We start with an 83-residue minibinder that lays its first, third and fourth helices against a plasmid stabilization system protein from Enterococcus.

Here is the target: MKNYSLNISPQIENDLSEIVFYMKEIGSYETTVADFLDKIYTAFEFLKVTTLLGQTLTAKIDAPTNMRFYILEQYIIFYEIVDEIIEITRIIPTNKDYIRILGF

And here is the starting design: MSLDEYAAAVQRRVRRKSPEEVKARARELLREMERGLEEGEPDLEVAVEAYLYVYQGPGDDEEMRALRRRFRRLFMRVRRANQ

The binder's third helix covers target F46 and reaches Y70 on a nearby strand. Its first helix meets the target loop from T50 to L53, and its fourth follows the target helix bearing D35, D38 and E45. Every structure and outcome here is a computed view of the interface, and none is a laboratory measurement. We compare each mutant with the parent sequence, meaning the best design so far, and mutations are always in the binder.

Let's begin with V48K, in the third helix, where the valine rests against target F46 and T50. Following this mutation, predicted binding is reduced. The complex cannot be modelled with confidence, but a charge is probably unwelcome on this largely nonpolar patch.

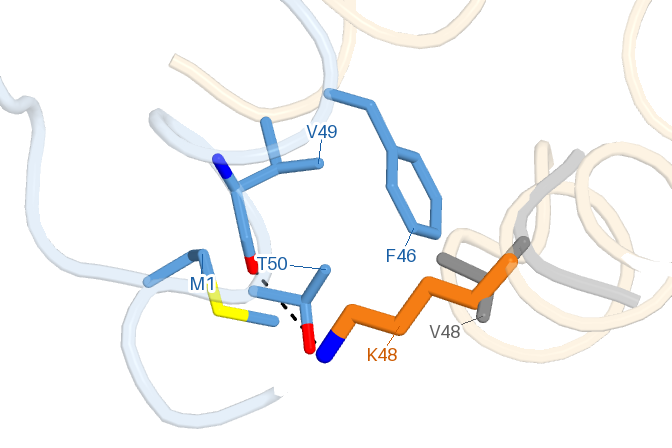
V48K beside target F46, V49 and T50, with the old side chain gray, the new one orange and target residues blue. Here and below, any dashes link polar atoms that lie close in one sampled model; the text follows the consensus of the predictions, so the two can differ.

A7I changes a first-helix alanine that touches target T50. In terms of predicted binding, it is a step backward from the parent sequence. No reliable arrangement emerges, so we can only suspect that the branched side chain crowds the target loop.

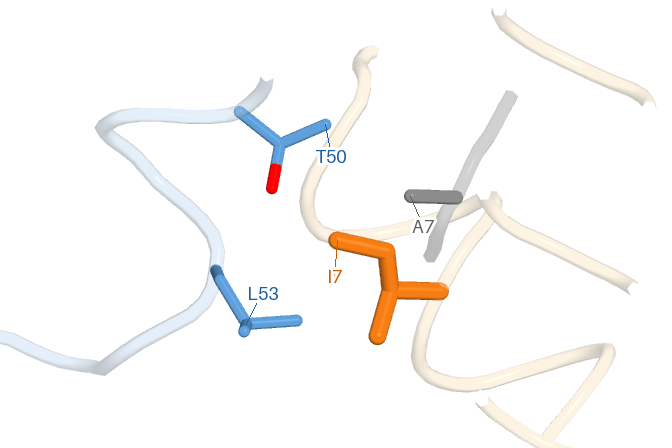
A7I beside target T50 and L53.

Now take D4G/F75Y. Binder D4 hydrogen-bonds to the backbone of target T51 and L52, while F75, in the fourth helix, lies against target E45 and F46. Our model suggests that the pair hinders recognition of the target. The binder's placement becomes uncertain. Glycine cannot make those side-chain hydrogen bonds, and tyrosine adds a polar hydroxyl, so either could be responsible.

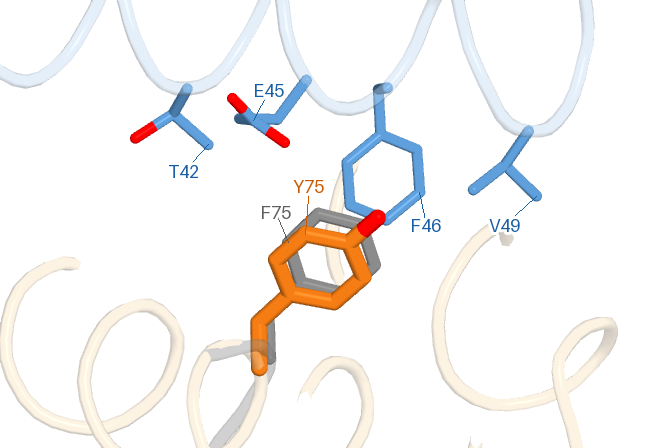
F75Y beside target T42, E45 and F46.

Y51A replaces a third-helix tyrosine that contacts target F46 and Y70 and hydrogen-bonds to the latter. It seems from the prediction that this is unfavorable to binding. We have no dependable structure to inspect, though a methyl group could hardly fill the ring's space.

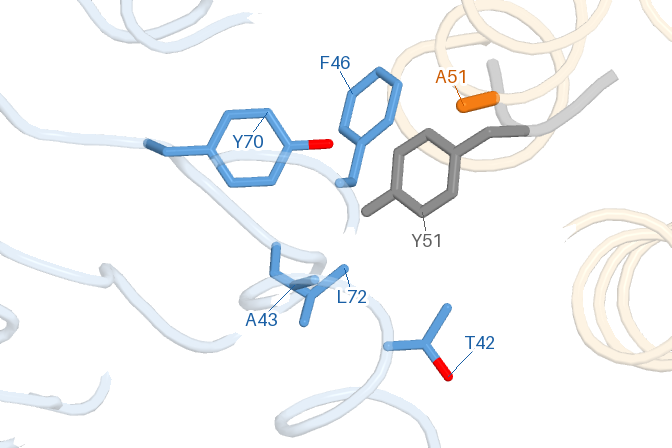
Y51A beside target F46 and Y70.

Q11I/Y51L changes that same tyrosine along with a first-helix glutamine lying against target L53. With both mutations, the binder is expected to grip about the same, and we keep the parent sequence. The binder shifts, its L51 meeting target F46 and L53 and its I11 just grazing target L52. Leucine may supply enough nonpolar bulk to stand in for the ring, although the paired mutation clouds that reading.

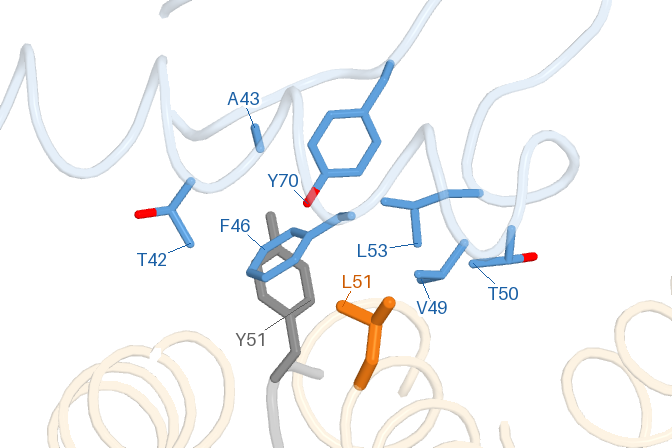
Y51L beside target F46, L53 and Y70.

Look next at R79L, in the fourth helix, where the arginine touches target V49 and sits near the positive charge of target K48. The predicted call is greatly enhanced binding, and this mutant becomes the parent sequence. The leucine settles against target E45, while binder A7, Y51 and F75 gain contacts with target L53, A43 and T42, respectively. Relieving the repulsion probably lets the helices seat better, even though binder R72 loses its salt bridges to target D35 and D38.

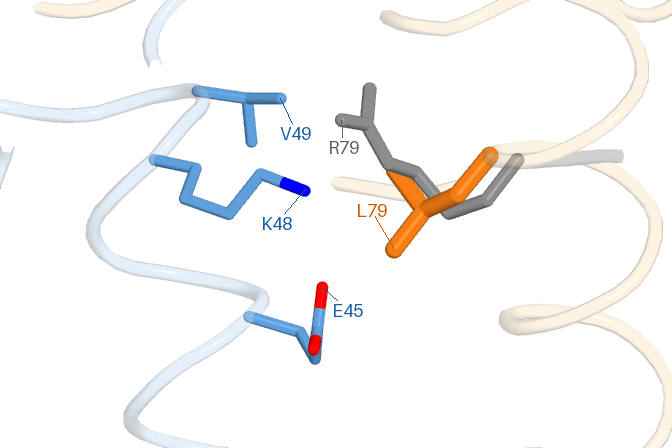
R79L beside target E45, K48 and V49.

L79K swaps that leucine, resting on target E45, for lysine. Following the swap, computed binding is sharply reduced. The lysine forms a salt bridge with target E45, and binder R72 recovers its own, but the new contacts of binder A7 and F75 disappear. Since arginine and lysine both trail leucine, this site appears to prefer a nonpolar side chain to a positive one.

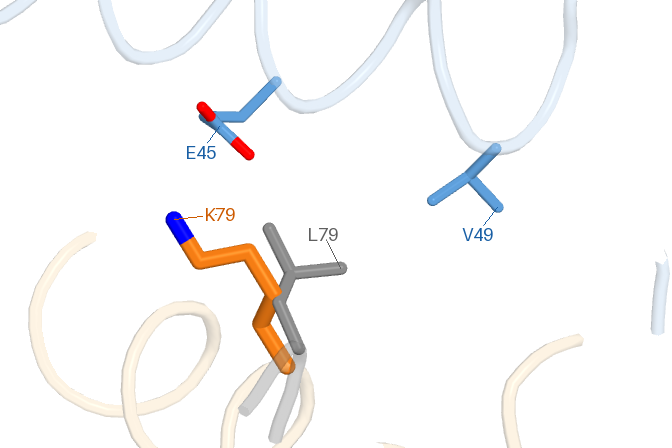
L79K beside target E45 and V49.

Y51S takes us back to the tyrosine, which now covers target T42, A43 and F46 and hydrogen-bonds to target Y70. For predicted binding, this is a large step backward. The model finds no convincing placement, and serine, like alanine, is presumably too small to cover that surface.

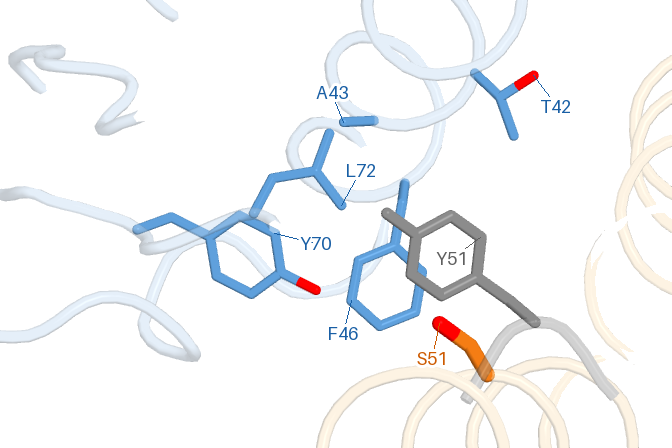
Y51S beside target T42, A43, F46 and Y70.

L44A alters a third-helix leucine that leans on target V49. Our model suggests that it strongly hinders recognition. The alanine only brushes target M1, and binder Y51 slips off target T42 and A43. The leucine's reach may help hold the whole helix in position.

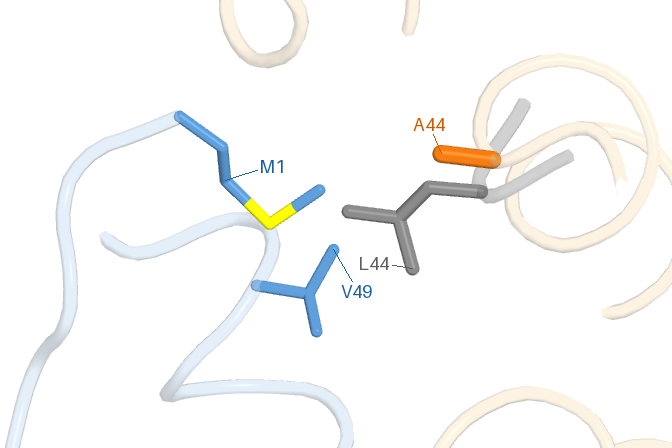
L44A beside target M1 and V49.

A7M revisits the first-helix alanine, now touching target L53. Placed in the parent sequence, it seems highly unfavorable to modelled binding. Methionine reaches both T50 and L53 of the target, but binder D4 loses its hydrogen bonds to the backbone of target T51 and L52. Extra bulk likely props the helix away from the loop, which would also fit the isoleucine result.

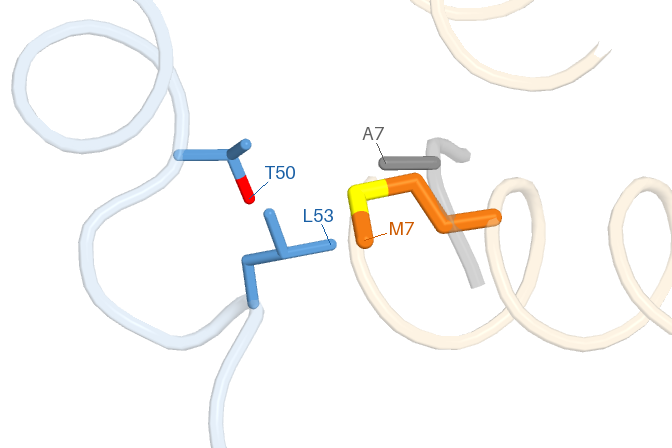
A7M beside target T50 and L53.

L44F puts an aromatic ring where leucine meets target V49. With it, the binder is predicted to grip far worse. The ring lies against target M1 instead, and binder Y51 loses target T42. Both a smaller and a larger residue give up target V49, suggesting that leucine's shape matters here.

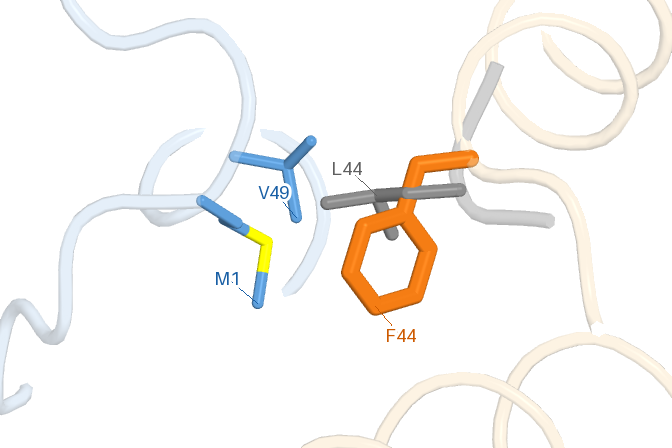
L44F beside target M1 and V49.

Consider A8R/Q56E. Binder A8, in the first helix, only skims target L53, and Q56, in the third, hydrogen-bonds to target Y70. The predicted call is enhanced binding, and both mutations join the parent sequence. The arginine contacts target L53 and hydrogen-bonds to the backbone of target L52, despite the like charge of target R68 nearby. The glutamate keeps the bond to target Y70 and also rests against that residue. Either mutation, or both, could account for the gain.

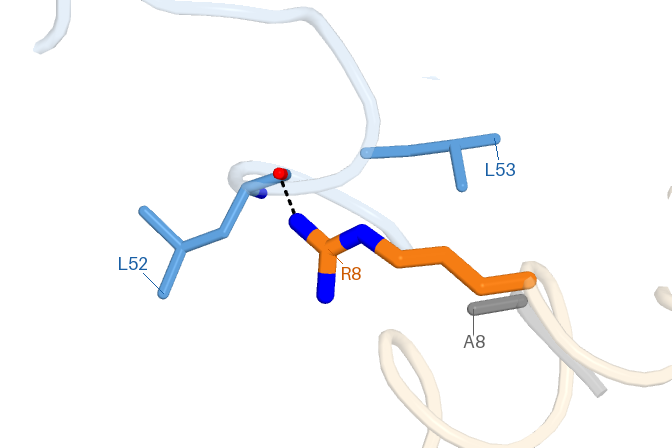
A8R beside target L52 and L53.

Y51E puts an acid in place of the tyrosine spanning target T42, A43, F46 and Y70. Following this mutation, predicted binding falls steeply. Glutamate still touches target F46 and hydrogen-bonds to target Y70, but no longer covers the other residues. Taken with alanine, serine and leucine, this suggests that nonpolar bulk matters more here than the hydrogen bond.

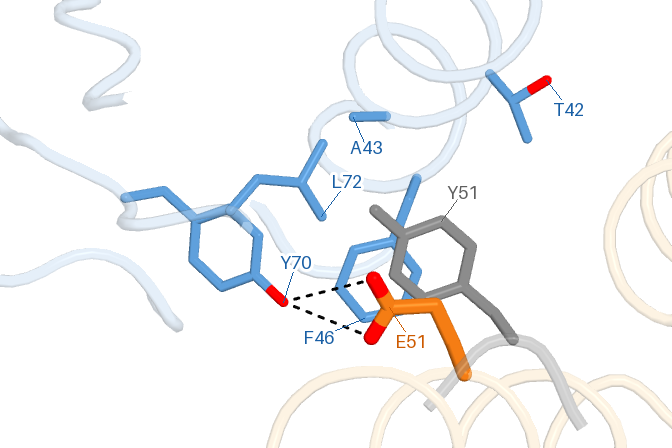
Y51E beside target T42, A43, F46 and Y70.

V48F enlarges the valine that sits on target F46 and T50. In terms of computed binding, it is a major step backward. The ring contacts target F46 and L53, the binder shifts, and its D4 lets go of the backbone of target T51 and L52. Phenylalanine, and perhaps lysine earlier, seems too big for this spot.

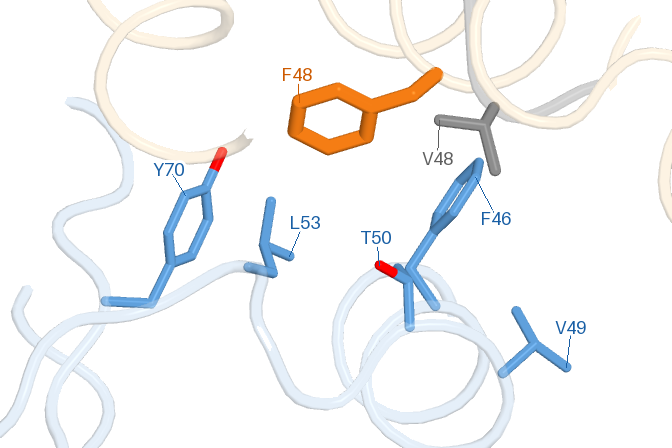
V48F beside target F46, T50 and L53.

E56D/L79Y changes the glutamate bonded to target Y70 and the leucine on target E45. Our model suggests that together they severely hinder recognition. The aspartate has no lasting target contact, while the tyrosine moves to target K48 and V49, hydrogen-bonding to the lysine. The shorter acid may fall short of its partner, but we cannot separate that from the tyrosine's effect.

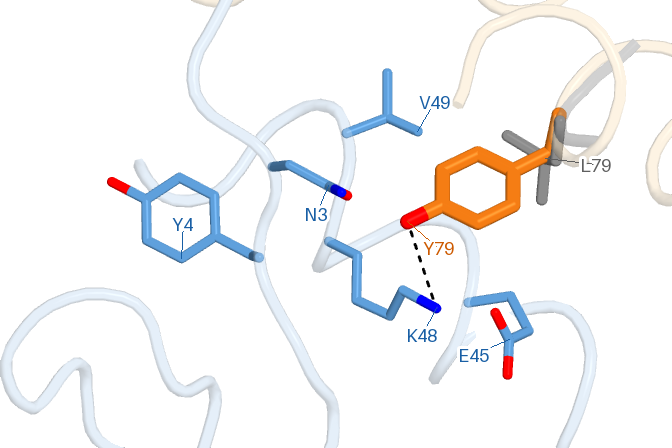
L79Y beside target E45, K48 and V49.

F75N replaces the ring lying on target E45 and F46. In the parent sequence, it appears very unfavorable to predicted binding. Asparagine retains only target F46, and binder L52 loses its own contact with that residue. A small polar amide is probably a poor substitute for a broad nonpolar face.

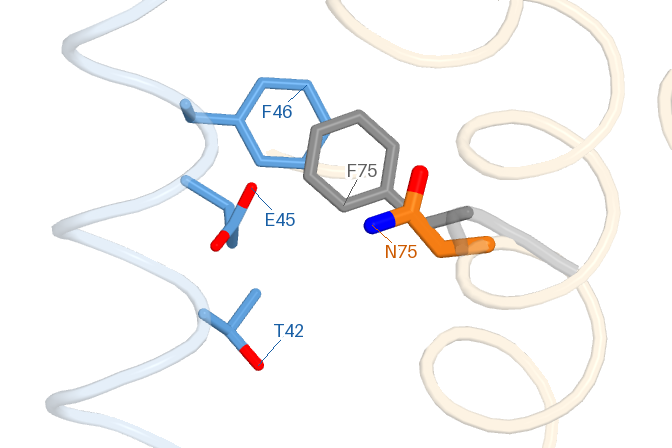
F75N beside target T42, E45 and F46.

Q11A/E56D shortens the side chains that meet target L53 and Y70, respectively. With this pair, the binder is expected to grip much worse. Neither new residue holds a steady contact, and binder Y51 also loses its hydrogen bond to target Y70. Both mutants carrying E56D fare poorly, which suggests that reach matters, although neither tests it alone.

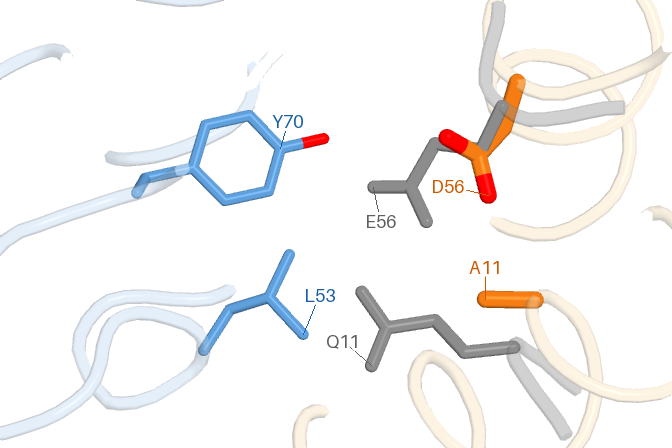
Q11A/E56D beside target L53 and Y70.

Now look at R72S, in the fourth helix, where the arginine lies against target D38 and forms a salt bridge with it. The predicted call is enhanced binding, so we carry it forward. Serine hydrogen-bonds to target D38, binder R69 gains a salt bridge with target D35, and binder F71 meets target T42. The smaller residue may let its neighbors approach the target helix.

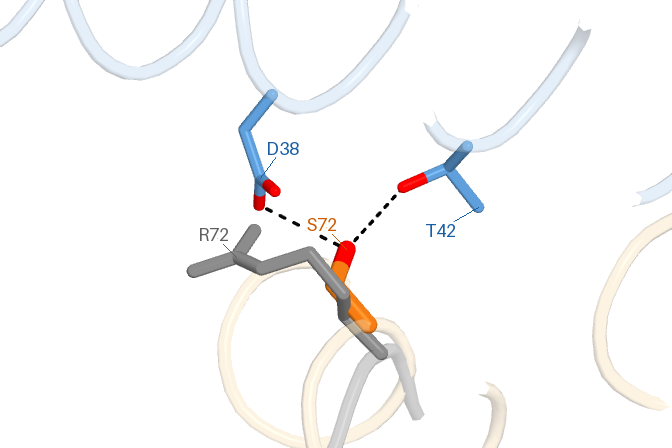
R72S beside target D38 and T42.

The best design of the series is therefore A8R/Q56E/R72S/L79 relative to the start, that leucine coming from R79L, and it is predicted to bind far better than the starting design.

Here is its sequence: MSLDEYARAVQRRVRRKSPEEVKARARELLREMERGLEEGEPDLEVAVEAYLYVYEGPGDDEEMRALRRRFSRLFMRVLRANQ

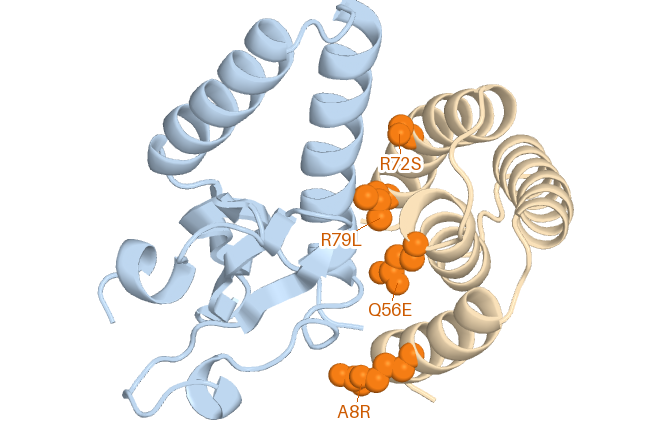
The whole final complex, with the target pale blue, the binder pale orange and the side chains of A8R/Q56E/R72S/R79L as orange spheres.

So what does this target want from a binder? Around target F46 and V49, the predictions favor closely fitted nonpolar side chains: leucine at binder position 44, a compact valine at 48, a bulky residue such as tyrosine at 51, and phenylalanine at 75. Along the target loop, they favor binder D4 bonded to the backbone, with a small alanine at 7 leaving it room. They favor binder R8 and E56 as a pair, long enough to reach that loop and target Y70. On the fourth helix, they prefer a small polar serine at 72, facing target D38, and leucine at 79, against target E45.

The predictions discourage positive charge at binder position 79, extra bulk at 7 or 48, alanine or phenylalanine at 44, and small or strongly polar replacements for the rings at 51 and 75. They also warn against collecting salt bridges for their own sake, since several mutants gain them and still rank far lower when the close fit elsewhere is disturbed.